# Computational notebook: a minibinder against SdhE

The target is the FAD assembly factor SdhE from Pseudomonadota.

Target sequence: MTNNIEIRRRRLKYRTSHTGTKETDILLGSFVEVFIESLDESEIQDFEDLLSIGNDPLVFNWIVSRESAPKEFDTPLLKKIQNHVVERDIL

Starting binder, the first template: MNLSPKERRFLELVAEGRGLSSLEEAYRFVVENPAEAAAAYVEVTGEEGGEHAFRAFVLSIKFELIQAEPDPERREELRRRWLQ

In silico complex, binder last:
């Protein structure tokens, strides 16, 4: 059990630095750096599903809240990412 | 990037108030002076959740400017400055 979720966390760390655009890598990488160890299995699954879309410009527009995500991707995990992205510009 | 009519009006007001002659100059002003721009943005656009909407708008402008920069070394510098 622990090995499975830890393997999935390591894979997510890799995938979020290799998404296909540097801008998306920066935003998701900063989120992962802060949150990856605290995500539960449901949130990890939602993250994996989000990255499996393979459409970086589309996912990017959801992450920065320029477009609404469809219902199946508008998860609590996505909301955490969106809040992180907006708040990191506060300082 | 796609601008709503209210977002376009906001940028026009920024440009007029500062004597700016292009959309790109207005973009740069907003990115570099967010505190000055924030109240005007919320007033003009009436966006629900105003401060968060403004921050999302600023971030979208940053990405537009980065993508428009033709020099790869300058693009990387802008990423470090605005996204790091």

Every structure and every binding effect below is computed; none has been measured.

## p.Phe57Arg

This mutation replaces an aromatic side chain with a long, positively charged one. Binder Phe57 sits in the fourth helix, where it makes only slight contact with target Arg66.

For p.Phe57Arg, the predicted binding call is weakened relative to the template, which stays as it was. The mutant has no reliably placed interface, so its new contacts cannot be read. A likely reason is charge: the new arginine would sit near a target residue that is also positive.

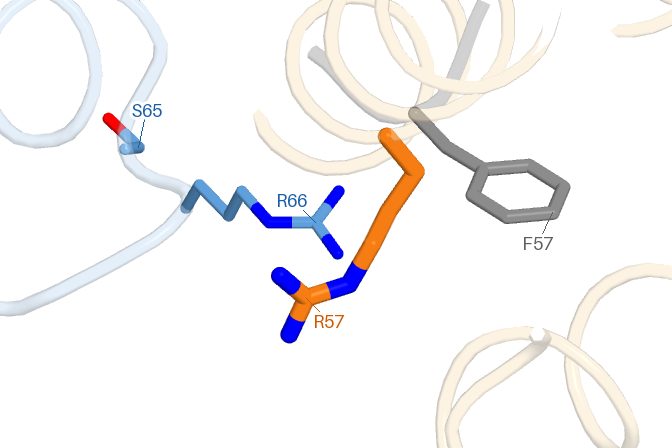
p.Phe57Arg, with the old side chain in gray, the new one in orange and target residues Ser65 and Arg66 in blue. Only one of the repeated predictions is pictured each time, with dashes for its possible hydrogen bonds; some don't hold up in repeat predictions, and the text doesn't count them.

## p.Gln67Phe

Binder Gln67, further along the fourth helix, hydrogen-bonds to target Glu23. The mutation puts a bulky aromatic ring in place of its polar amide.

If p.Gln67Phe is applied to the binder, predicted binding will go down. The template is kept. The model does not settle on a trustworthy placement for Phe67. Phenylalanine's side chain cannot hydrogen-bond to Glu23 as glutamine does, and that loss probably contributes.

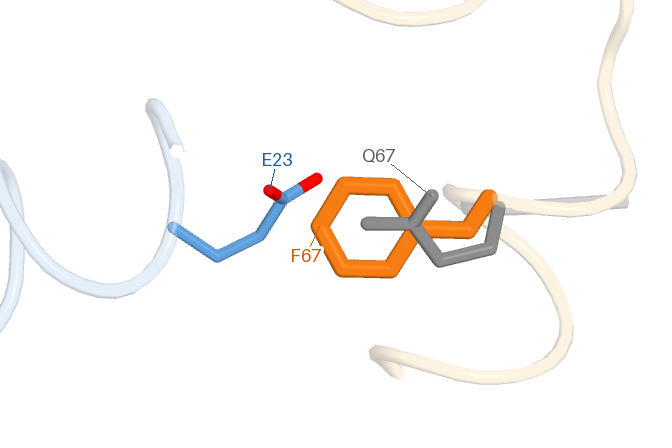
p.Gln67Phe laid onto the template's pose, with target residue Glu23.

## p.Lys62Gly

Binder Lys62 is in the fourth helix and lightly touches target Asp89, a negatively charged loop residue. The mutation removes the whole side chain.

If p.Lys62Gly is made, the binder is predicted to bind the target worse, and the template does not change. No dependable contacts can be assigned to Gly62. The mutant loses a positive charge next to a negative target residue, which may explain the drop, although the original contact is slight.

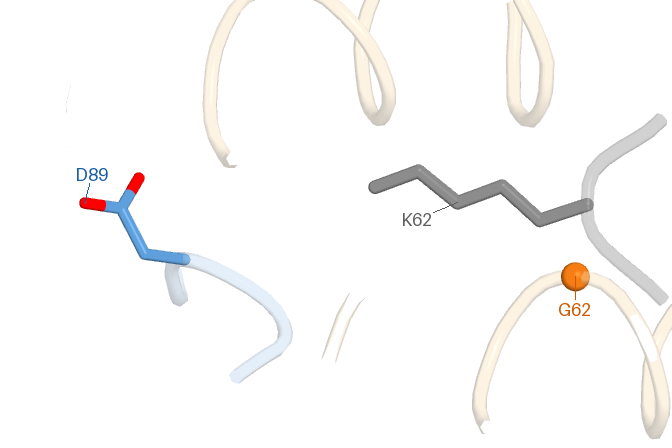
p.Lys62Gly, with target residue Asp89.

## p.Glu76Tyr

Binder Glu76, in the fifth helix, forms a salt bridge with target Lys22. The mutation exchanges its negative charge for a neutral aromatic ring.

Computed annotation for p.Glu76Tyr: affinity-reducing. The mutation is not carried forward. Where Tyr76 would rest is uncertain in the model. Tyrosine normally carries no charge to pair with Lys22, so the lost salt bridge is the likeliest cause.

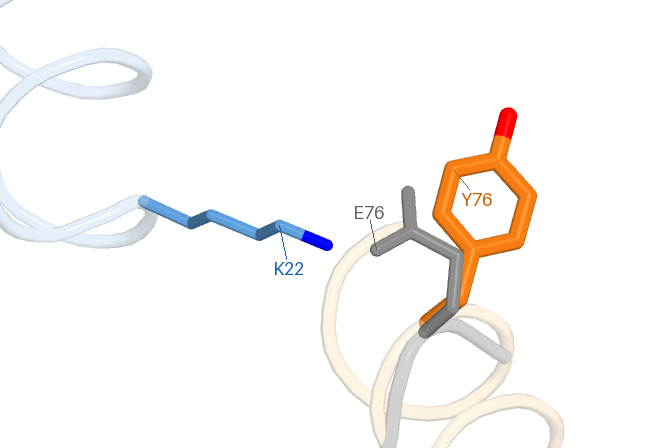
p.Glu76Tyr laid onto the template's pose, with target residue Lys22.

## p.Arg55Met

Binder Arg55, in the fourth helix, packs against target Val86 and Ile90. The mutation keeps a long side chain but removes its charge.

Provided p.Arg55Met is present, the binder's hold on the target is predicted to stay about the same, and the template is retained. Met55 makes only light contact with target Val86, Asp89 and Ile90. These looser contacts do not explain why binding holds; perhaps the arginine's charge matters little in this template.

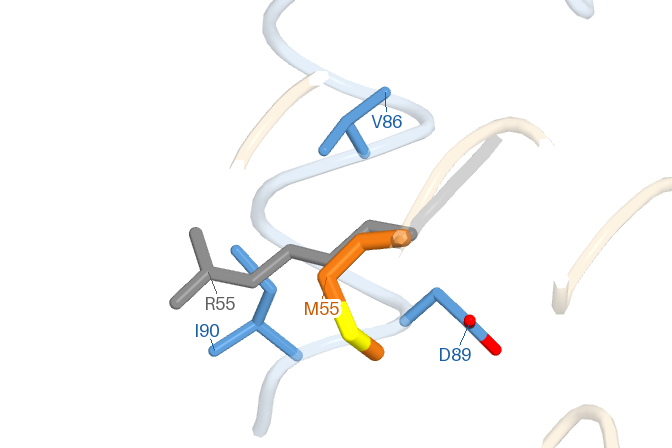
p.Arg55Met, with target residues Val86, Asp89 and Ile90.

## p.Met1Leu

Binder Met1 lies in the loop at the start of the chain and grazes target Arg66. The mutation swaps one nonpolar side chain for another of similar size.

For p.Met1Leu, the predicted binding call is essentially unchanged relative to the template, which stays in place. Leu1 grazes Arg66 just as methionine does. The similarity of the two side chains probably accounts for the result.

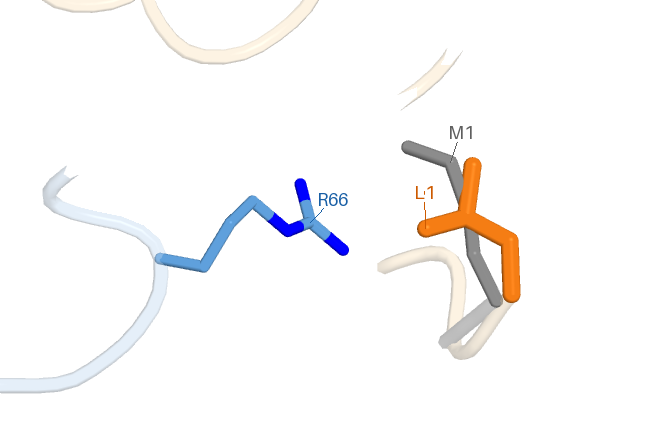
p.Met1Leu, with target residue Arg66.

## p.Lys62Glu

This mutation returns to binder position 62, where the template's lysine lightly touches target Asp89. Here the positive charge becomes a negative one.

If p.Lys62Glu is applied to the binder, predicted binding will go down, so the template keeps Lys62. The mutant yields no interface that can be read with confidence. Glu62 would bring like charge towards Asp89, a plausible reason for the loss. Both mutants at this position lack lysine's positive charge, and both fare worse.

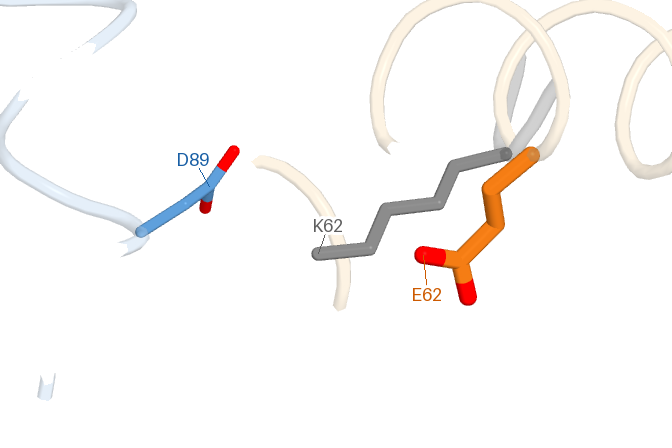
p.Lys62Glu laid onto the template's pose, with target residue Asp89.

## p.Glu76Trp

Binder Glu76 is again the site, with its salt bridge to target Lys22. This time the replacement is tryptophan, larger than tyrosine and also uncharged.

If p.Glu76Trp is made, the binder is predicted to bind the target worse. Glu76 remains in the template. Trp76 cannot be placed reliably. Like tyrosine, it lacks the negative charge that pairs with Lys22, so the same inference fits both mutants.

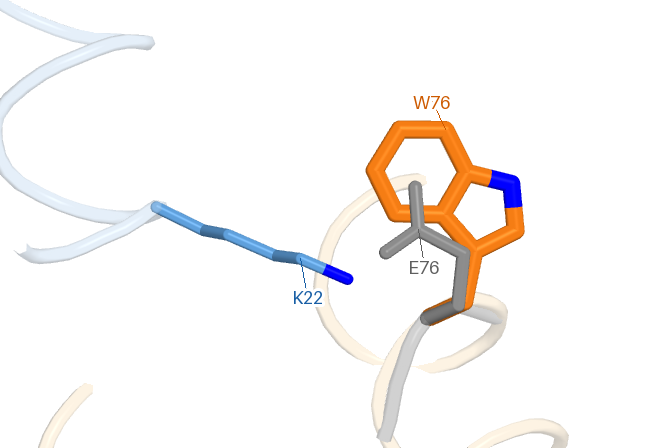
p.Glu76Trp laid onto the template's pose, with target residue Lys22.

## p.Arg55Lys

At binder position 55, arginine packs on target Val86 and Ile90. The mutation preserves the positive charge on a different side chain.

Computed annotation for p.Arg55Lys: roughly affinity-neutral. The template keeps its arginine. Lys55 still packs on Val86, but its packing on Ile90 is gone. Retaining the contact with Val86 may be enough here, since methionine, with even lighter contacts, is neutral too.

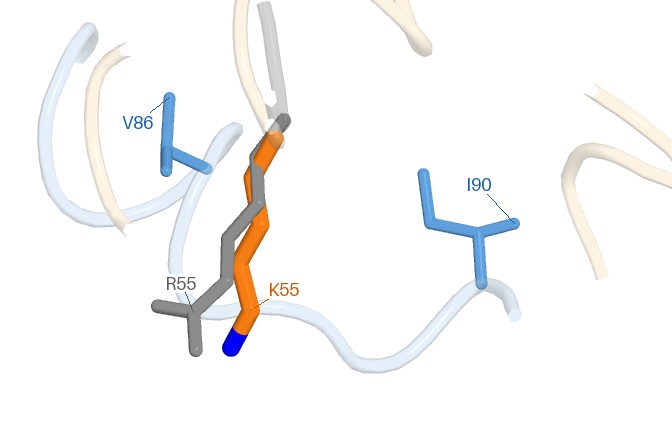
p.Arg55Lys, with target residues Val86 and Ile90.

## p.Leu59Val

Binder Leu59 sits in the fourth helix and packs on target Val64 and Val85. The mutation trims it to a smaller nonpolar side chain.

Provided p.Leu59Val is present, the binder's hold on the target is predicted to tighten. The mutation is carried forward, and the template now has Val59.

Val59 packs on target Val85 and Asp89. Elsewhere, the side chain of binder Arg55 gains a hydrogen bond to the backbone of Asp89, and binder Ile66 now packs on target Glu23. The smaller side chain may let the surfaces settle together better, with these new contacts contributing.

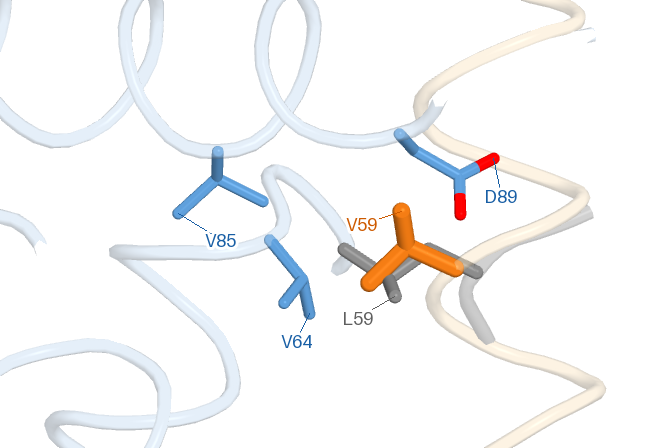
p.Leu59Val, with target residues Val64, Val85 and Asp89.

## p.Ser60Ile

Next to the new valine, binder Ser60 packs on target Arg66. The mutation replaces this small polar residue with a bulkier, nonpolar one.

For p.Ser60Ile, the predicted binding call is greatly weakened relative to the template, which still carries Ser60. The model gives no firm position for Ile60. Extra bulk and lost polarity beside the charged Arg66 are probable causes, though this mutant cannot separate them.

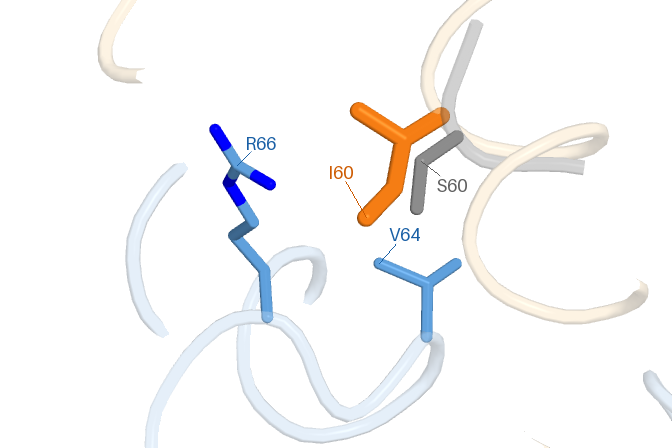
p.Ser60Ile, with target residues Val64 and Arg66.

## p.His52Phe

Binder His52, near the start of the fourth helix, packs on target Val86. The mutation keeps an aromatic ring but makes it fully nonpolar.

If p.His52Phe is applied to the binder, predicted binding will go up by a large margin. Phe52 joins Val59 in the template.

Phe52 still packs on Val86, and binder Lys62 now packs on target Asp89. A nonpolar ring should suit a valine better than histidine does, which is the simplest explanation.

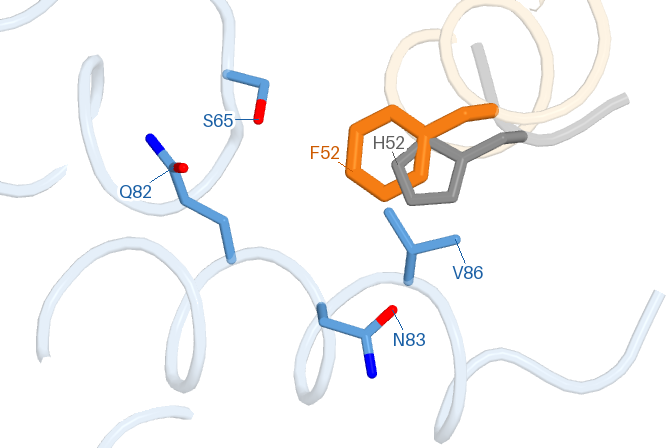
p.His52Phe, with target residues Ser65, Gln82, Asn83 and Val86.

## p.Ala56Leu

Binder Ala56 lies one helical turn after Phe52 and only brushes target Val64, Ser65 and Val86. The mutation extends its short nonpolar side chain.

If p.Ala56Leu is made, the binder is predicted to bind the target better. Leu56 enters the template alongside Phe52 and Val59.

Leu56 packs on target Val64, Val85 and Val86, while binder Ser60 gains packing on Val64. In exchange, the salt bridge from binder Arg55 to target Glu87 and the packing of binder Lys62 on Asp89 disappear. The added nonpolar contact with three valines probably outweighs those losses.

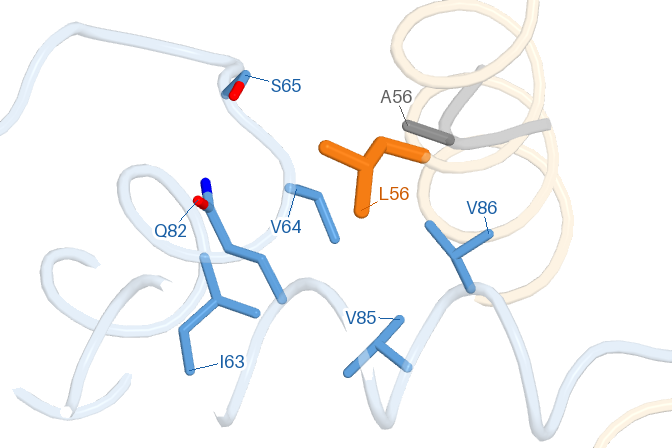
p.Ala56Leu, with target residues including Val64, Val85 and Val86.

## p.Leu3Glu

Binder Leu3, in the opening loop, lightly touches target Arg66. The mutation introduces a negative charge near that positive residue.

Computed annotation for p.Leu3Glu: close to affinity-neutral. The template keeps Leu3. Glu3 also makes only light contact with Arg66, with no salt bridge seen.

Elsewhere, binder Arg55 gains packing on target Ile90 and binder Val59 on Phe60. Arg55 loses its hydrogen bonds to the backbones of Val86 and Asp89, and binder Pro34 no longer packs on Leu91. These gains and losses may offset one another.

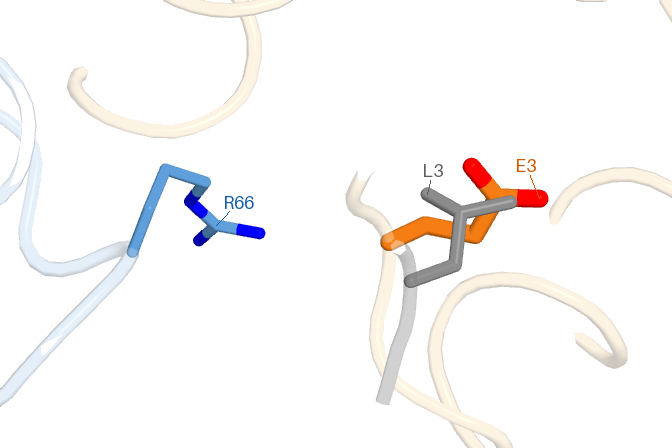
p.Leu3Glu, with target residue Arg66.

## p.Asn2Asp

The backbone of binder Asn2, in the same loop, hydrogen-bonds to target Arg66. The mutation changes a neutral side chain into a negatively charged one of similar size.

Provided p.Asn2Asp is present, the binder's hold on the target is predicted to stay about level, and Asn2 is retained. Asp2 keeps the backbone hydrogen bond to Arg66, and binder Gln84 gains packing on target Ile26. Because the key contact comes from the backbone, the change of side chain probably matters little.

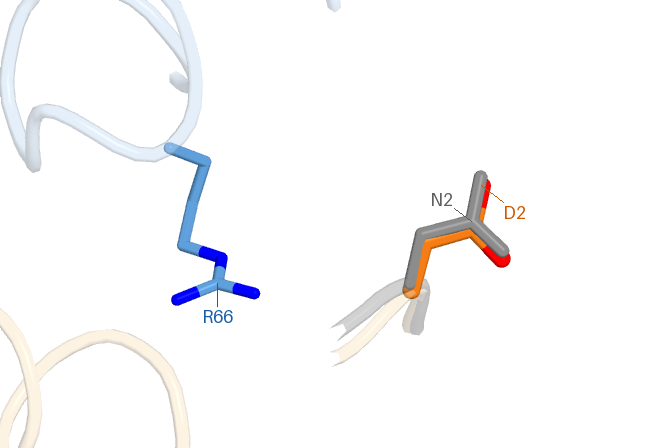
p.Asn2Asp, with target residue Arg66.

## p.Gln84Ser

Binder Gln84, the chain's last residue, makes light contact with target Ile26 and Arg88. The mutation shortens this polar side chain.

For p.Gln84Ser, the predicted binding call is nearly unchanged relative to the template, which is left alone. Ser84 still touches Arg88 lightly but no longer reaches Ile26. The original contacts are so slight that losing one probably costs little.

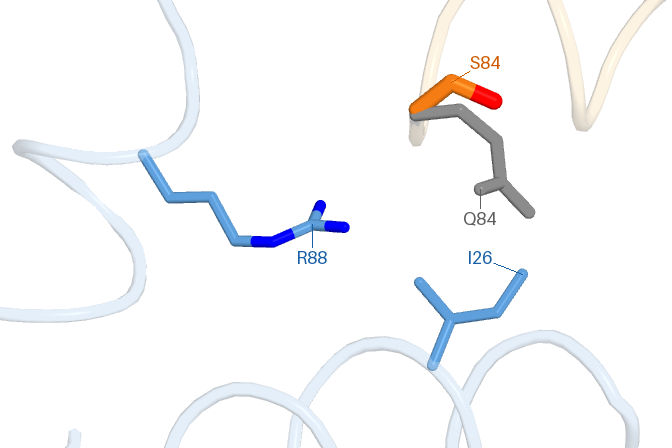
p.Gln84Ser, with target residues Ile26 and Arg88.

## p.Leu83Arg

Binder Leu83, in the fifth helix, packs on target Glu23 and Ile26, and its backbone hydrogen-bonds to Arg88. The mutation turns a nonpolar side chain into a positively charged one.

If p.Leu83Arg is applied to the binder, predicted binding will go down sharply. Leu83 stays in the template.

Arg83 touches only Ile26 and Arg88, both lightly, and the backbone hydrogen bond is lost. Binder Glu76 gains a salt bridge with target Lys22, but Arg55 loses its hydrogen bond to the backbone of Asp89 and its packing on Leu91, and Val59 loses its packing on Val64. Placing a charge where leucine met Ile26, and near the positive Arg88, is a likely cause.

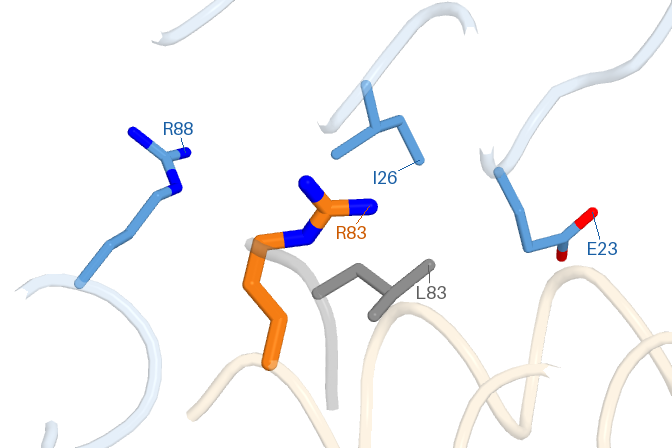
p.Leu83Arg, with target residues Glu23, Ile26 and Arg88.

## p.Phe63Lys

Binder Phe63, in the fourth helix, packs on target Glu23, Thr24, Leu27 and Phe60. The mutation replaces its aromatic ring with a flexible, positively charged chain.

If p.Phe63Lys is made, the binder is predicted to bind the target much worse, and the template keeps Phe63. Lys63 has no position the model can support. Attraction to Glu23 is possible in principle, but it evidently does not make up for the lost ring, which probably matters most against Leu27 and Phe60.

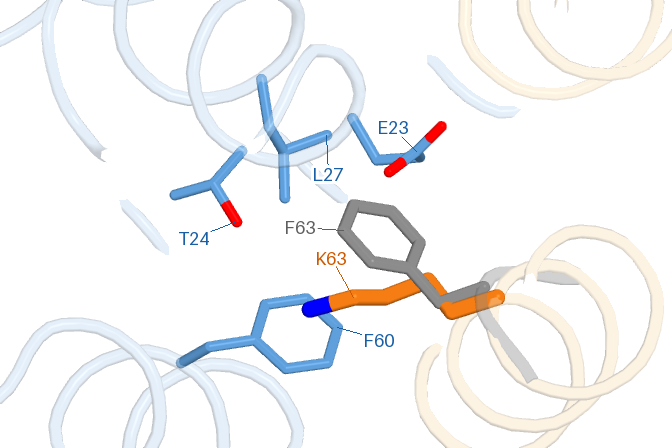
p.Phe63Lys laid onto the template's pose, with target residues Glu23, Thr24, Leu27 and Phe60.

## The final design

The best design overall is the template carrying p.His52Phe + p.Ala56Leu + p.Leu59Val. It is predicted to bind far better than the starting binder.

Final sequence: MNLSPKERRFLELVAEGRGLSSLEEAYRFVVENPAEAAAAYVEVTGEEGGEFAFRLFVVSIKFELIQAEPDPERREELRRRWLQ

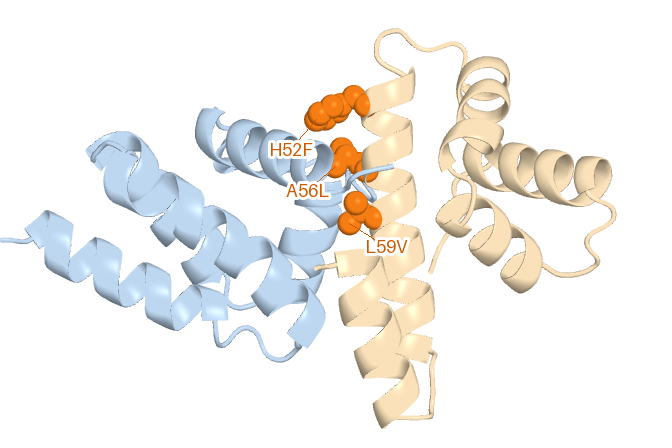
The whole final complex, with the target in pale blue, the binder in pale orange and the side chains that differ from the start shown as orange spheres.

## What this target wants from a binder

The predictions favor a fourth helix with a nonpolar face against target Val64, Val85 and Val86. Phenylalanine at binder position 52, leucine at 56 and valine at 59 each improve the template in which they are tried. Size has to fit the site: growing helps at 56, while trimming helps at 59.

Further along that helix, Phe63 should stay aromatic or at least nonpolar; only lysine is tried there, and it does badly. Leu83 in the fifth helix likewise appears to need a nonpolar side chain beside Ile26.

Charge and polarity matter around this core. Lysine at 62 suits Asp89, and neither glycine nor glutamate replaces it. Gln67 is best left able to hydrogen-bond to Glu23. Glu76 outperforms both aromatic replacements in the starting design, where it pairs with Lys22; that salt bridge is absent from the final model, so its value there is less certain. Ser60 should probably remain small and polar beside Arg66, and a positive charge at 57 is best avoided.

Positions 1, 2, 3 and 84 tolerate the changes tried. Position 55 accepts methionine or lysine in the starting design, but neither is retested after Arg55 gains its hydrogen bonds to the target's backbone, so arginine is the cautious choice.